# Tuning a nanobody against a Roseibium acylphosphatase

Our starting design is a nanobody of 118 residues, with all three CDR loops resting on the target, an acylphosphatase from Roseibium.

Target sequence: MAEERAVHIMVMGRVQGVGYRKWLAKRASSLGLSGWARNLSDGAVEAVLSGPSATVKALLIAAREGPPNALVQEVKVIDEVPLVYGSFEVRETV

Starting nanobody: QVQLVESGGGLVRPGGSLRLSCAASGSTSIFIYMGWYRQAPGKQRELVARIYLSGSTYYADSVKGRFTISRDNAKNAVYLQMNSLKPEDTAVYYCNAVPVNGPGDEYWGQGTQVTVSS

Backbone model:
């Protein structure tokens, strides 16, 4: 059984208005990860990524690039958090 | 349904102290962070302090050294100890909590008034 983890992250940079949240959700879903992503009012994208440790790591690496129009300055892993199951969701901007 | 209930606000003289409390009620999972925001008349709501699941904290520069945030995960509660209060700390203080998994967004309390006046 593959080791699983969940991480709470913040993505800073020019990451809103460039399709980042939807891009991240699409990649997470295609990789079979659970969790969610949302835009914050300060311009960051916040997410929880949950699933096999190697898969979460792969998405974290890809998240530093993002979709073509993004300019990612930082992907900060804030905490390990409890596992989340189910489909990956896009949440409303807060 | 989750409800956040703040308490501990009031009127205090400059240099005084207050302790704000906020408890989540209802069936809730884990909050990945809880925090306090404040809104003074005519100003936008601002983040004052935040505490993450790991225990890591954030403080706005204007309150560093004077305010201490803490949490009790067993009670789903967050506290703000406010020392050396100044008139510019006068505001409505709001509790905020973000669940790791749930109906999605975040929860806010109704607010508690803190007034610092000579």
């Amino acid at each position: 059984m593959a080791e699983e983890r969940a991480v709470h992250i913040m993505v800073m940079g020019r990451v809103q208005g460039v399709g980042y949240r939807k891009w991240l959700a699409k990649r997470a879903s295609s990789l079979g990860l659970s969790g969610w992503a949302r835009n914050l009012s300060d311009g960051a994208v916040e997410a929880v990524l949950s699933g096999p440790s190697a898969t979460v790591k792969a998405l974290l690496i890809a998240a530093r690039e993002g979709p073509p129009n993004a300019l990612v300055q930082e992907v900060k892993v804030i905490d390990e958090v409890p596992l989340v199951y189910g489909s990956f969701e896009v949440r409303e901007t807060v | 349904q989750v409800q956040l209930v703040e308490s501990g606000g009031g009127l205090v003289r400059p240099g005084g102290s207050l302790r704000l409390s906020c408890a989540a009620s209802g069936s809730t999972s884990i909050f990945i962070y809880m925090g306090w925001y404040r809104q003074a008349p005519g100003k936008q709501r601002e983040l004052v302090a935040r505490i993450y699941l790991s225990g890591s904290t954030y403080y706005a520069d204007s309150v560093k050294g004077r305010f201490t945030i803490s949490r009790d995960n067993a009670k789903n509660a967050v506290y703000l100890q406010m020392n050396s209060l100044k008139p510019e700390d006068t505001a409505v203080y709001y509790c905020n909590a973000v669940p790791v998994n749930g109906p999605g967004d975040e929860y806010w309390g109704q607010g508690t008034q803190v007034t610092v006046s000579s």

We number residues sequentially along each chain, without an antibody numbering scheme. Every structure and every effect on binding here comes from computation, not experiment.

The site is mostly strands, with some loop residues alongside. From the nanobody's CDR1, Ile30 touches target Pro82, Ile32 lies against target His8, Trp36 and Val81, and Tyr33 hydrogen-bonds to target Glu46. From CDR2, Tyr52 rests on target His8 and Ile78, while Leu53 and Ser54 hydrogen-bond to target Asp79. CDR3 reaches target Trp36, Val81, Val84 and Arg91, and its Glu106 forms a salt bridge with target Arg38.

All mutations are in the nanobody. We compare each design with the parent sequence, the best so far, which changes only when a design beats it.

## Design 1: I30L + L53M + V100I + D105T

I30L + L53M + V100I + D105T leaves predicted binding about unchanged. Leu30 keeps target Pro82, Met53 now reaches it too, and Ile100 adds target Pro82 and Val84. Thr105 gains a backbone hydrogen bond to target Arg38. However, the nanobody's Ile32 loses target Trp36, which may offset these additions. We keep the starting sequence.

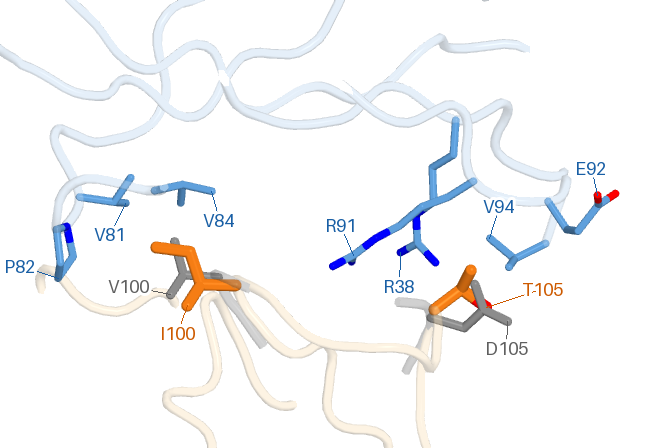
V100I and D105T near target Arg38, Pro82, Val84 and Arg91, with old side chains gray, new ones orange and target residues blue. Here and below, any dashes link polar atoms that lie close in one sampled model; a bond that most other predictions lack is treated as absent in the text.

## Design 2: Y52H + L53V + V98P

Variant Y52H + L53V + V98P shows a large loss in predicted affinity. It has no reliable placement on the target, so we can only reason from the old contacts. Histidine and valine offer less surface to cover target His8, Ile78 and Val81, and proline may distort CDR3.

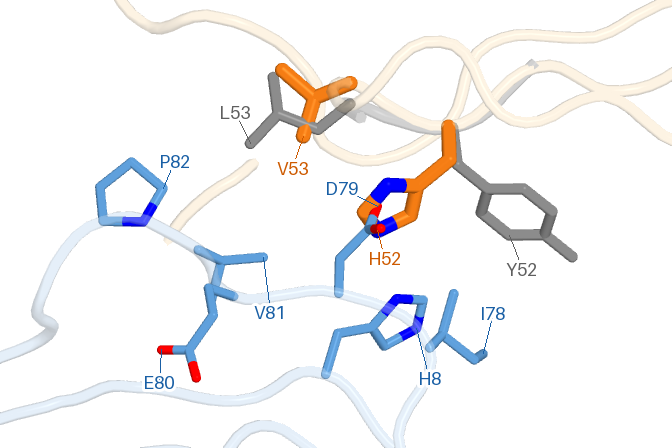
Y52H and L53V laid onto the parent's pose, near target His8, Ile78 and Val81.

## Design 3: I30H + Y33L + E106V

With I30H + Y33L + E106V, predicted binding drops sharply, and the pose becomes uncertain. Leucine cannot make Tyr33's hydrogen bond to target Glu46, valine cannot pair with target Arg38, and histidine brings polarity to target Pro82. Any of these could be responsible.

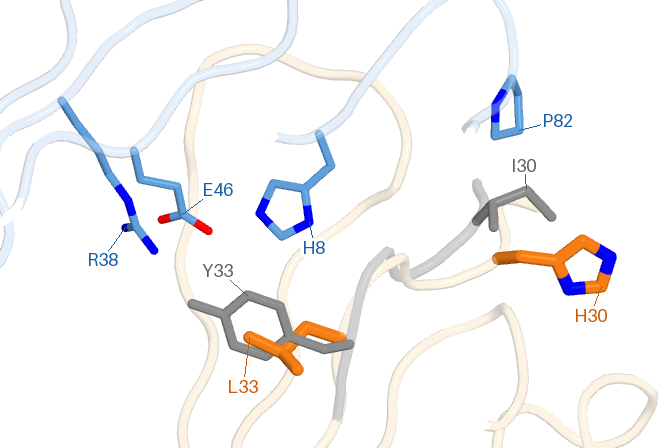
Y33L and I30H laid onto the parent's pose, near target His8, Glu46 and Pro82.

## Design 4: I32Y + P99D + G104K

I32Y + P99D + G104K greatly weakens predicted binding, leaving no dependable pose. Tyrosine may be too bulky for Ile32's place among target His8, Trp36 and Val81. The other mutations add charges at the fringe, including a lysine near target Arg91, so the cause stays open.

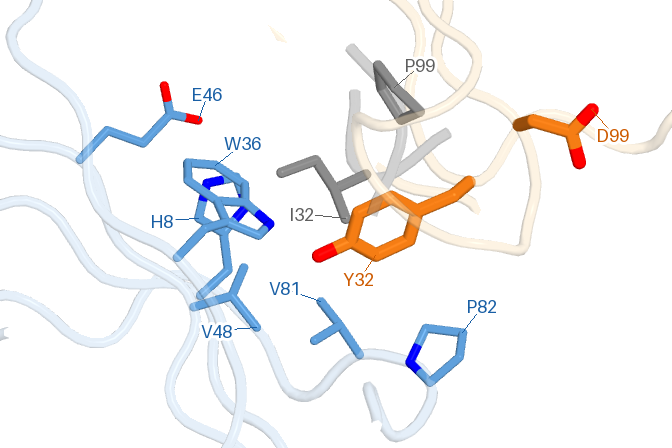
I32Y and P99D, with target His8, Trp36 and Val81.

## Design 5: N101V

Variant N101V brings a large loss in computed affinity, with no settled pose. Asn101 in CDR3 touches target Val84, and valine would seem a natural neighbor for it. The contacts do not explain this result.

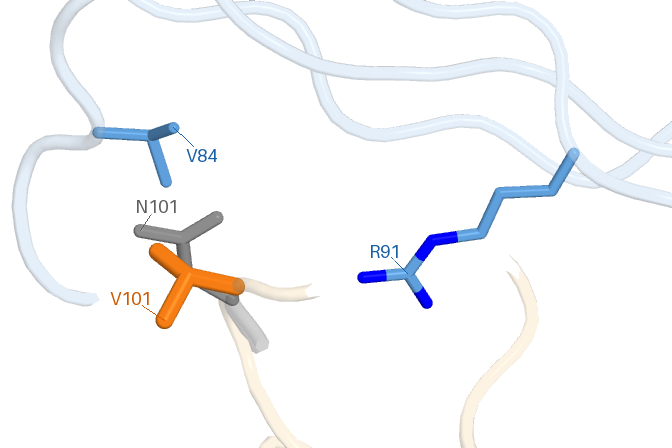
N101V beside target Val84 and Arg91.

## Design 6: S54G

With S54G, predicted binding goes up. In CDR2, Gly54 gives up serine's side-chain hydrogen bond to target Asp79 but keeps the backbone one. Perhaps glycine lets the turn sit more comfortably, and that exposed side-chain bond is worth little. This becomes the parent sequence.

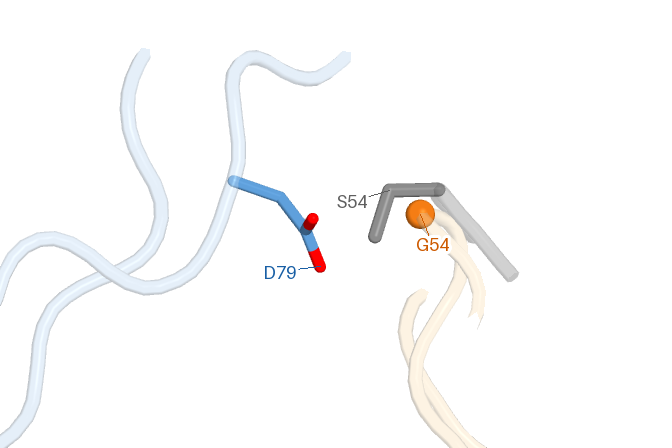
S54G beside target Asp79.

## Design 7: T28I + I32L + L53Y + V100L

T28I + I32L + L53Y + V100L strengthens predicted binding. Leu32 keeps isoleucine's contacts and adds target Val48. Leu100 extends to target Val48, Pro82 and Val84. Tyr53 adds target Pro82 and, in this model, a backbone hydrogen bond to target Asp79. Ile28, like the threonine before it, makes no lasting contact.

Fuller coverage of the hydrophobic patch is a plausible reason, though we cannot credit any single mutation. All four go into the new parent sequence.

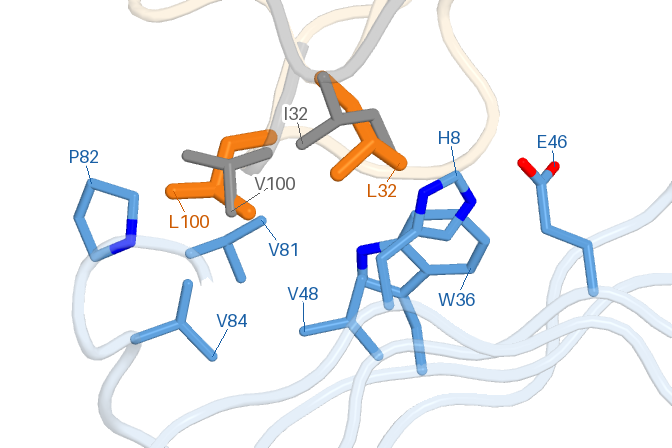
V100L and I32L among target Trp36, Val48, Val81, Pro82 and Val84.

## Design 8: P99A + N101V + D105G

Variant P99A + N101V + D105G shows a gain in predicted affinity. The contacts hardly move: Val101 touches target Val84 as asparagine does, Ala99 grazes target Trp36 and Arg91, and Gly105 grazes target Arg91.

Notice that N101V alone is heavily penalized in design 5. Its effect apparently depends on the surrounding sequence, and the neighboring mutations may relax CDR3 enough to accommodate it. We carry all three forward as the parent sequence.

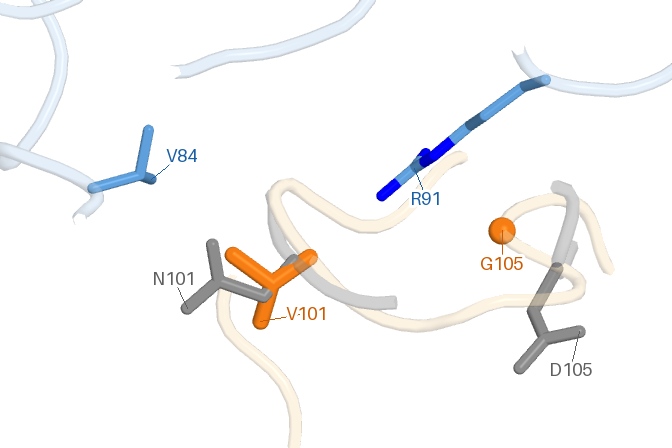
N101V and D105G near target Val84 and Arg91.

## Design 9: L32F + Y52M + Y53R + G105D

With L32F + Y52M + Y53R + G105D, predicted binding falls steeply, and no convincing pose emerges. Phenylalanine may crowd the space beside target Trp36, methionine removes the ring lying on target His8 and Ile78, and arginine brings charge to target Val81 and Pro82. We cannot separate these from the return of Asp105.

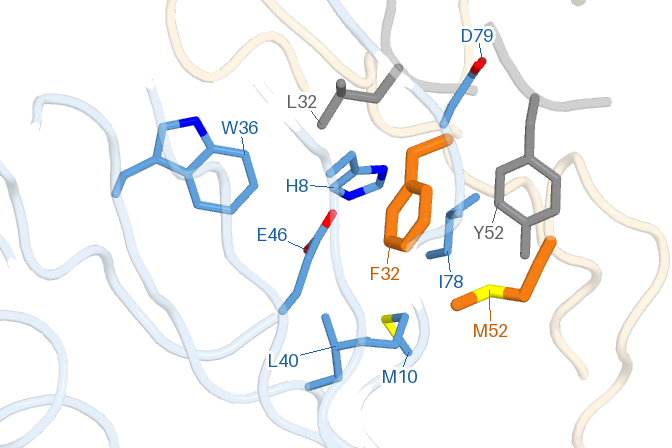
L32F and Y52M near target His8, Trp36 and Ile78.

## Design 10: L32I + Y53L + G54S + V101N

L32I + Y53L + G54S + V101N weakens predicted binding. Each mutation restores a starting residue. Ile32 loses target Val48, while Leu53 and Asn101 keep the packing contacts at their positions, and Leu53 adds a backbone bond to target Asp79. Ser54 regains its side-chain bond to that aspartate. As design 6 suggests, more hydrogen bonds need not mean a better interface.

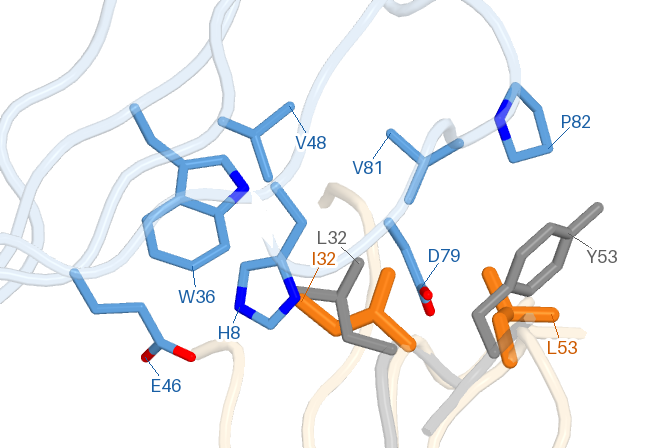
L32I and Y53L with target Trp36, Val48, Asp79 and Val81.

## Design 11: I30P + L32K + Y33H + Y52V

Variant I30P + L32K + Y33H + Y52V suffers a large loss in predicted affinity and cannot be placed reliably. Lysine would bury a charge near target Trp36 and Val48. Both tyrosines on target His8 are replaced by smaller residues, and proline may bend CDR1. Several faults could be adding up.

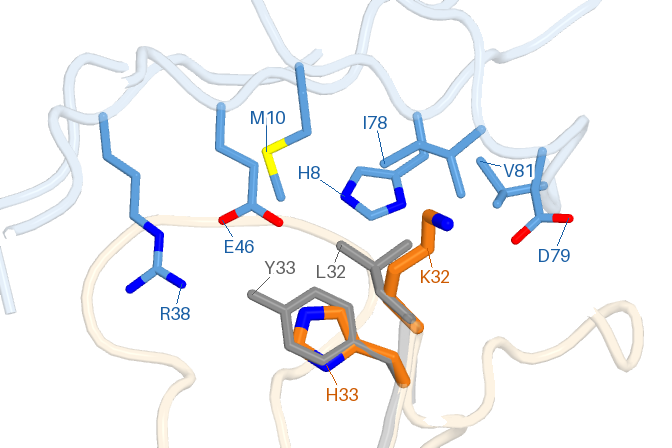
L32K and Y33H laid onto the parent's pose, near target His8, Glu46 and Val81.

## Design 12: Y53N

With Y53N, predicted binding goes down sharply, and the pose is no longer trustworthy. Tyr53 covers target Val81 and Pro82. A short, polar asparagine probably cannot shield those nonpolar side chains.

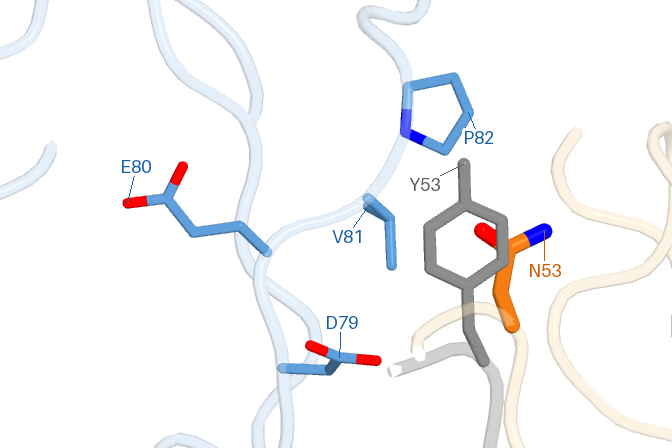
Y53N near target Asp79, Val81 and Pro82.

## Design 13: Y53L

Y53L leaves predicted binding essentially unchanged. Leu53 holds target Val81 but lets go of Pro82. Set beside asparagine, this suggests that the position needs a sizable nonpolar surface, with the ring optional. The parent sequence keeps Tyr53.

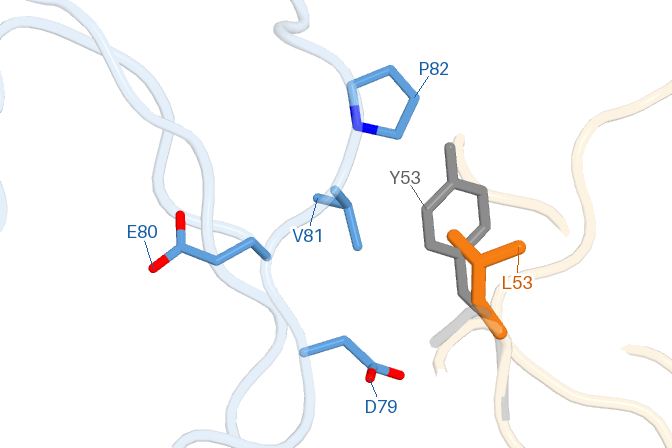
Y53L beside target Val81 and Pro82.

## Design 14: Y53D + G54L + G102R + G105S

Variant Y53D + G54L + G102R + G105S shows a steep loss in computed affinity, without a credible pose. Asp53 would put a negative charge near target Asp79, and Arg102 a positive one near target Arg91. Replacing three glycines may also strain the loops, including where their backbones bond to those same target residues.

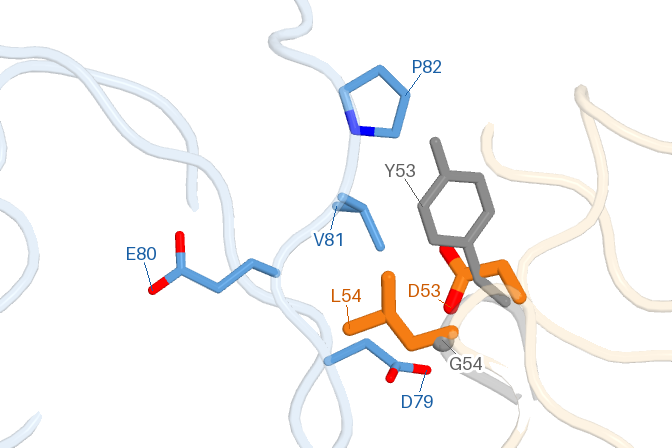
Y53D and G54L laid onto the parent's pose, near target Asp79, Val81 and Pro82.

## Design 15: L32S

With L32S, predicted binding falls a long way, and we get no dependable pose. Leu32 fills the space among target His8, Trp36, Val48 and Val81. Small, polar serine presumably leaves a gap there, and this time one mutation accounts for the whole loss.

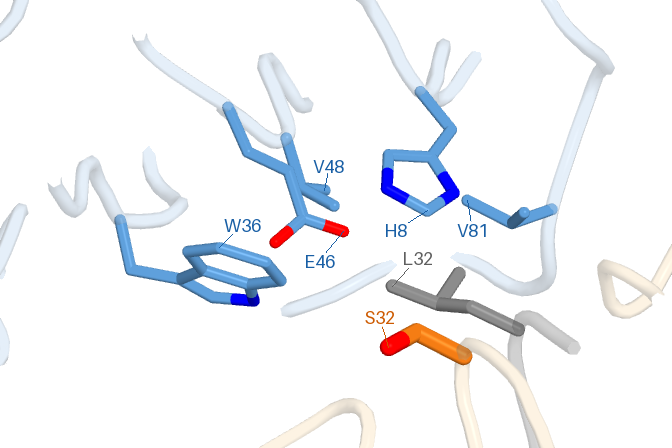
L32S among target His8, Trp36, Val48 and Val81.

## Design 16: L32I + Y53L + G102A + E106D

L32I + Y53L + G102A + E106D greatly weakens predicted binding. Ile32 loses target Val48 and Val81, Leu53 only brushes the surface, and Ala102 lacks glycine's backbone bond to target Arg91. The shorter Asp106 keeps the salt bridge to target Arg38 but loses target Val94. Since Y53L alone is tolerated, the loosening probably involves the other mutations.

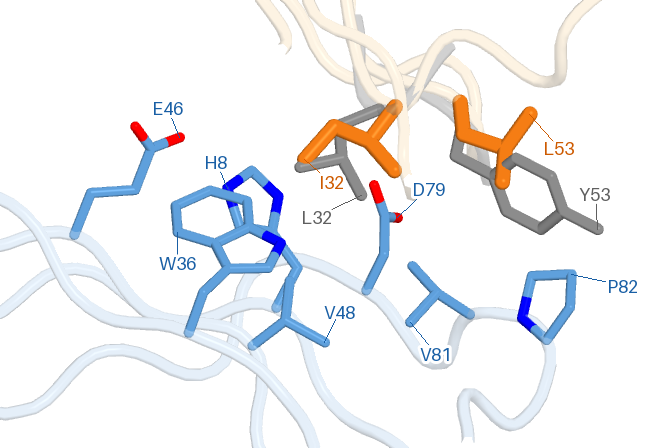
L32I and Y53L near target Trp36, Val48, Val81 and Pro82.

## What this target wants

The best overall is design 8, which carries T28I + I32L + L53Y + S54G + P99A + V100L + N101V + D105G. It is predicted to bind far better than the start, with a confidently modelled interface.

Final nanobody: QVQLVESGGGLVRPGGSLRLSCAASGSISIFLYMGWYRQAPGKQRELVARIYYGGSTYYADSVKGRFTISRDNAKNAVYLQMNSLKPEDTAVYYCNAVALVGPGGEYWGQGTQVTVSS

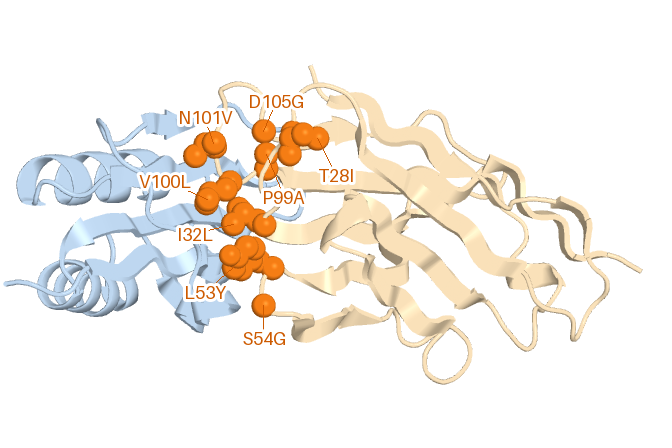
The whole final complex, with the target pale blue, the nanobody pale orange and side chains that differ from the start as orange spheres.

The predictions favor close nonpolar coverage of target Trp36, Val48, Val81, Pro82 and Val84. Nanobody Leu32 and Leu100 provide the center, flanked by Ile30, tyrosine or leucine at 53, and Val101, whose fit depends on context. The evidence is most direct at 32 and 53, where a single small polar replacement is very costly.

Around that patch, the predictions favor nanobody Gly54 bonding through its backbone to target Asp79. The best design also retains Tyr33 on target His8 and Glu46, Tyr52 on target His8 and Ile78, Gly102 on target Arg91, and Glu106 on target Arg38. Keeping those four is prudent, although they are only ever mutated in combinations.

Above all, the predictions argue against small polar side chains at nanobody positions 32 and 53. More tentatively, they disfavor charges at either position, aromatic rings at 32, and side chains in place of Gly102.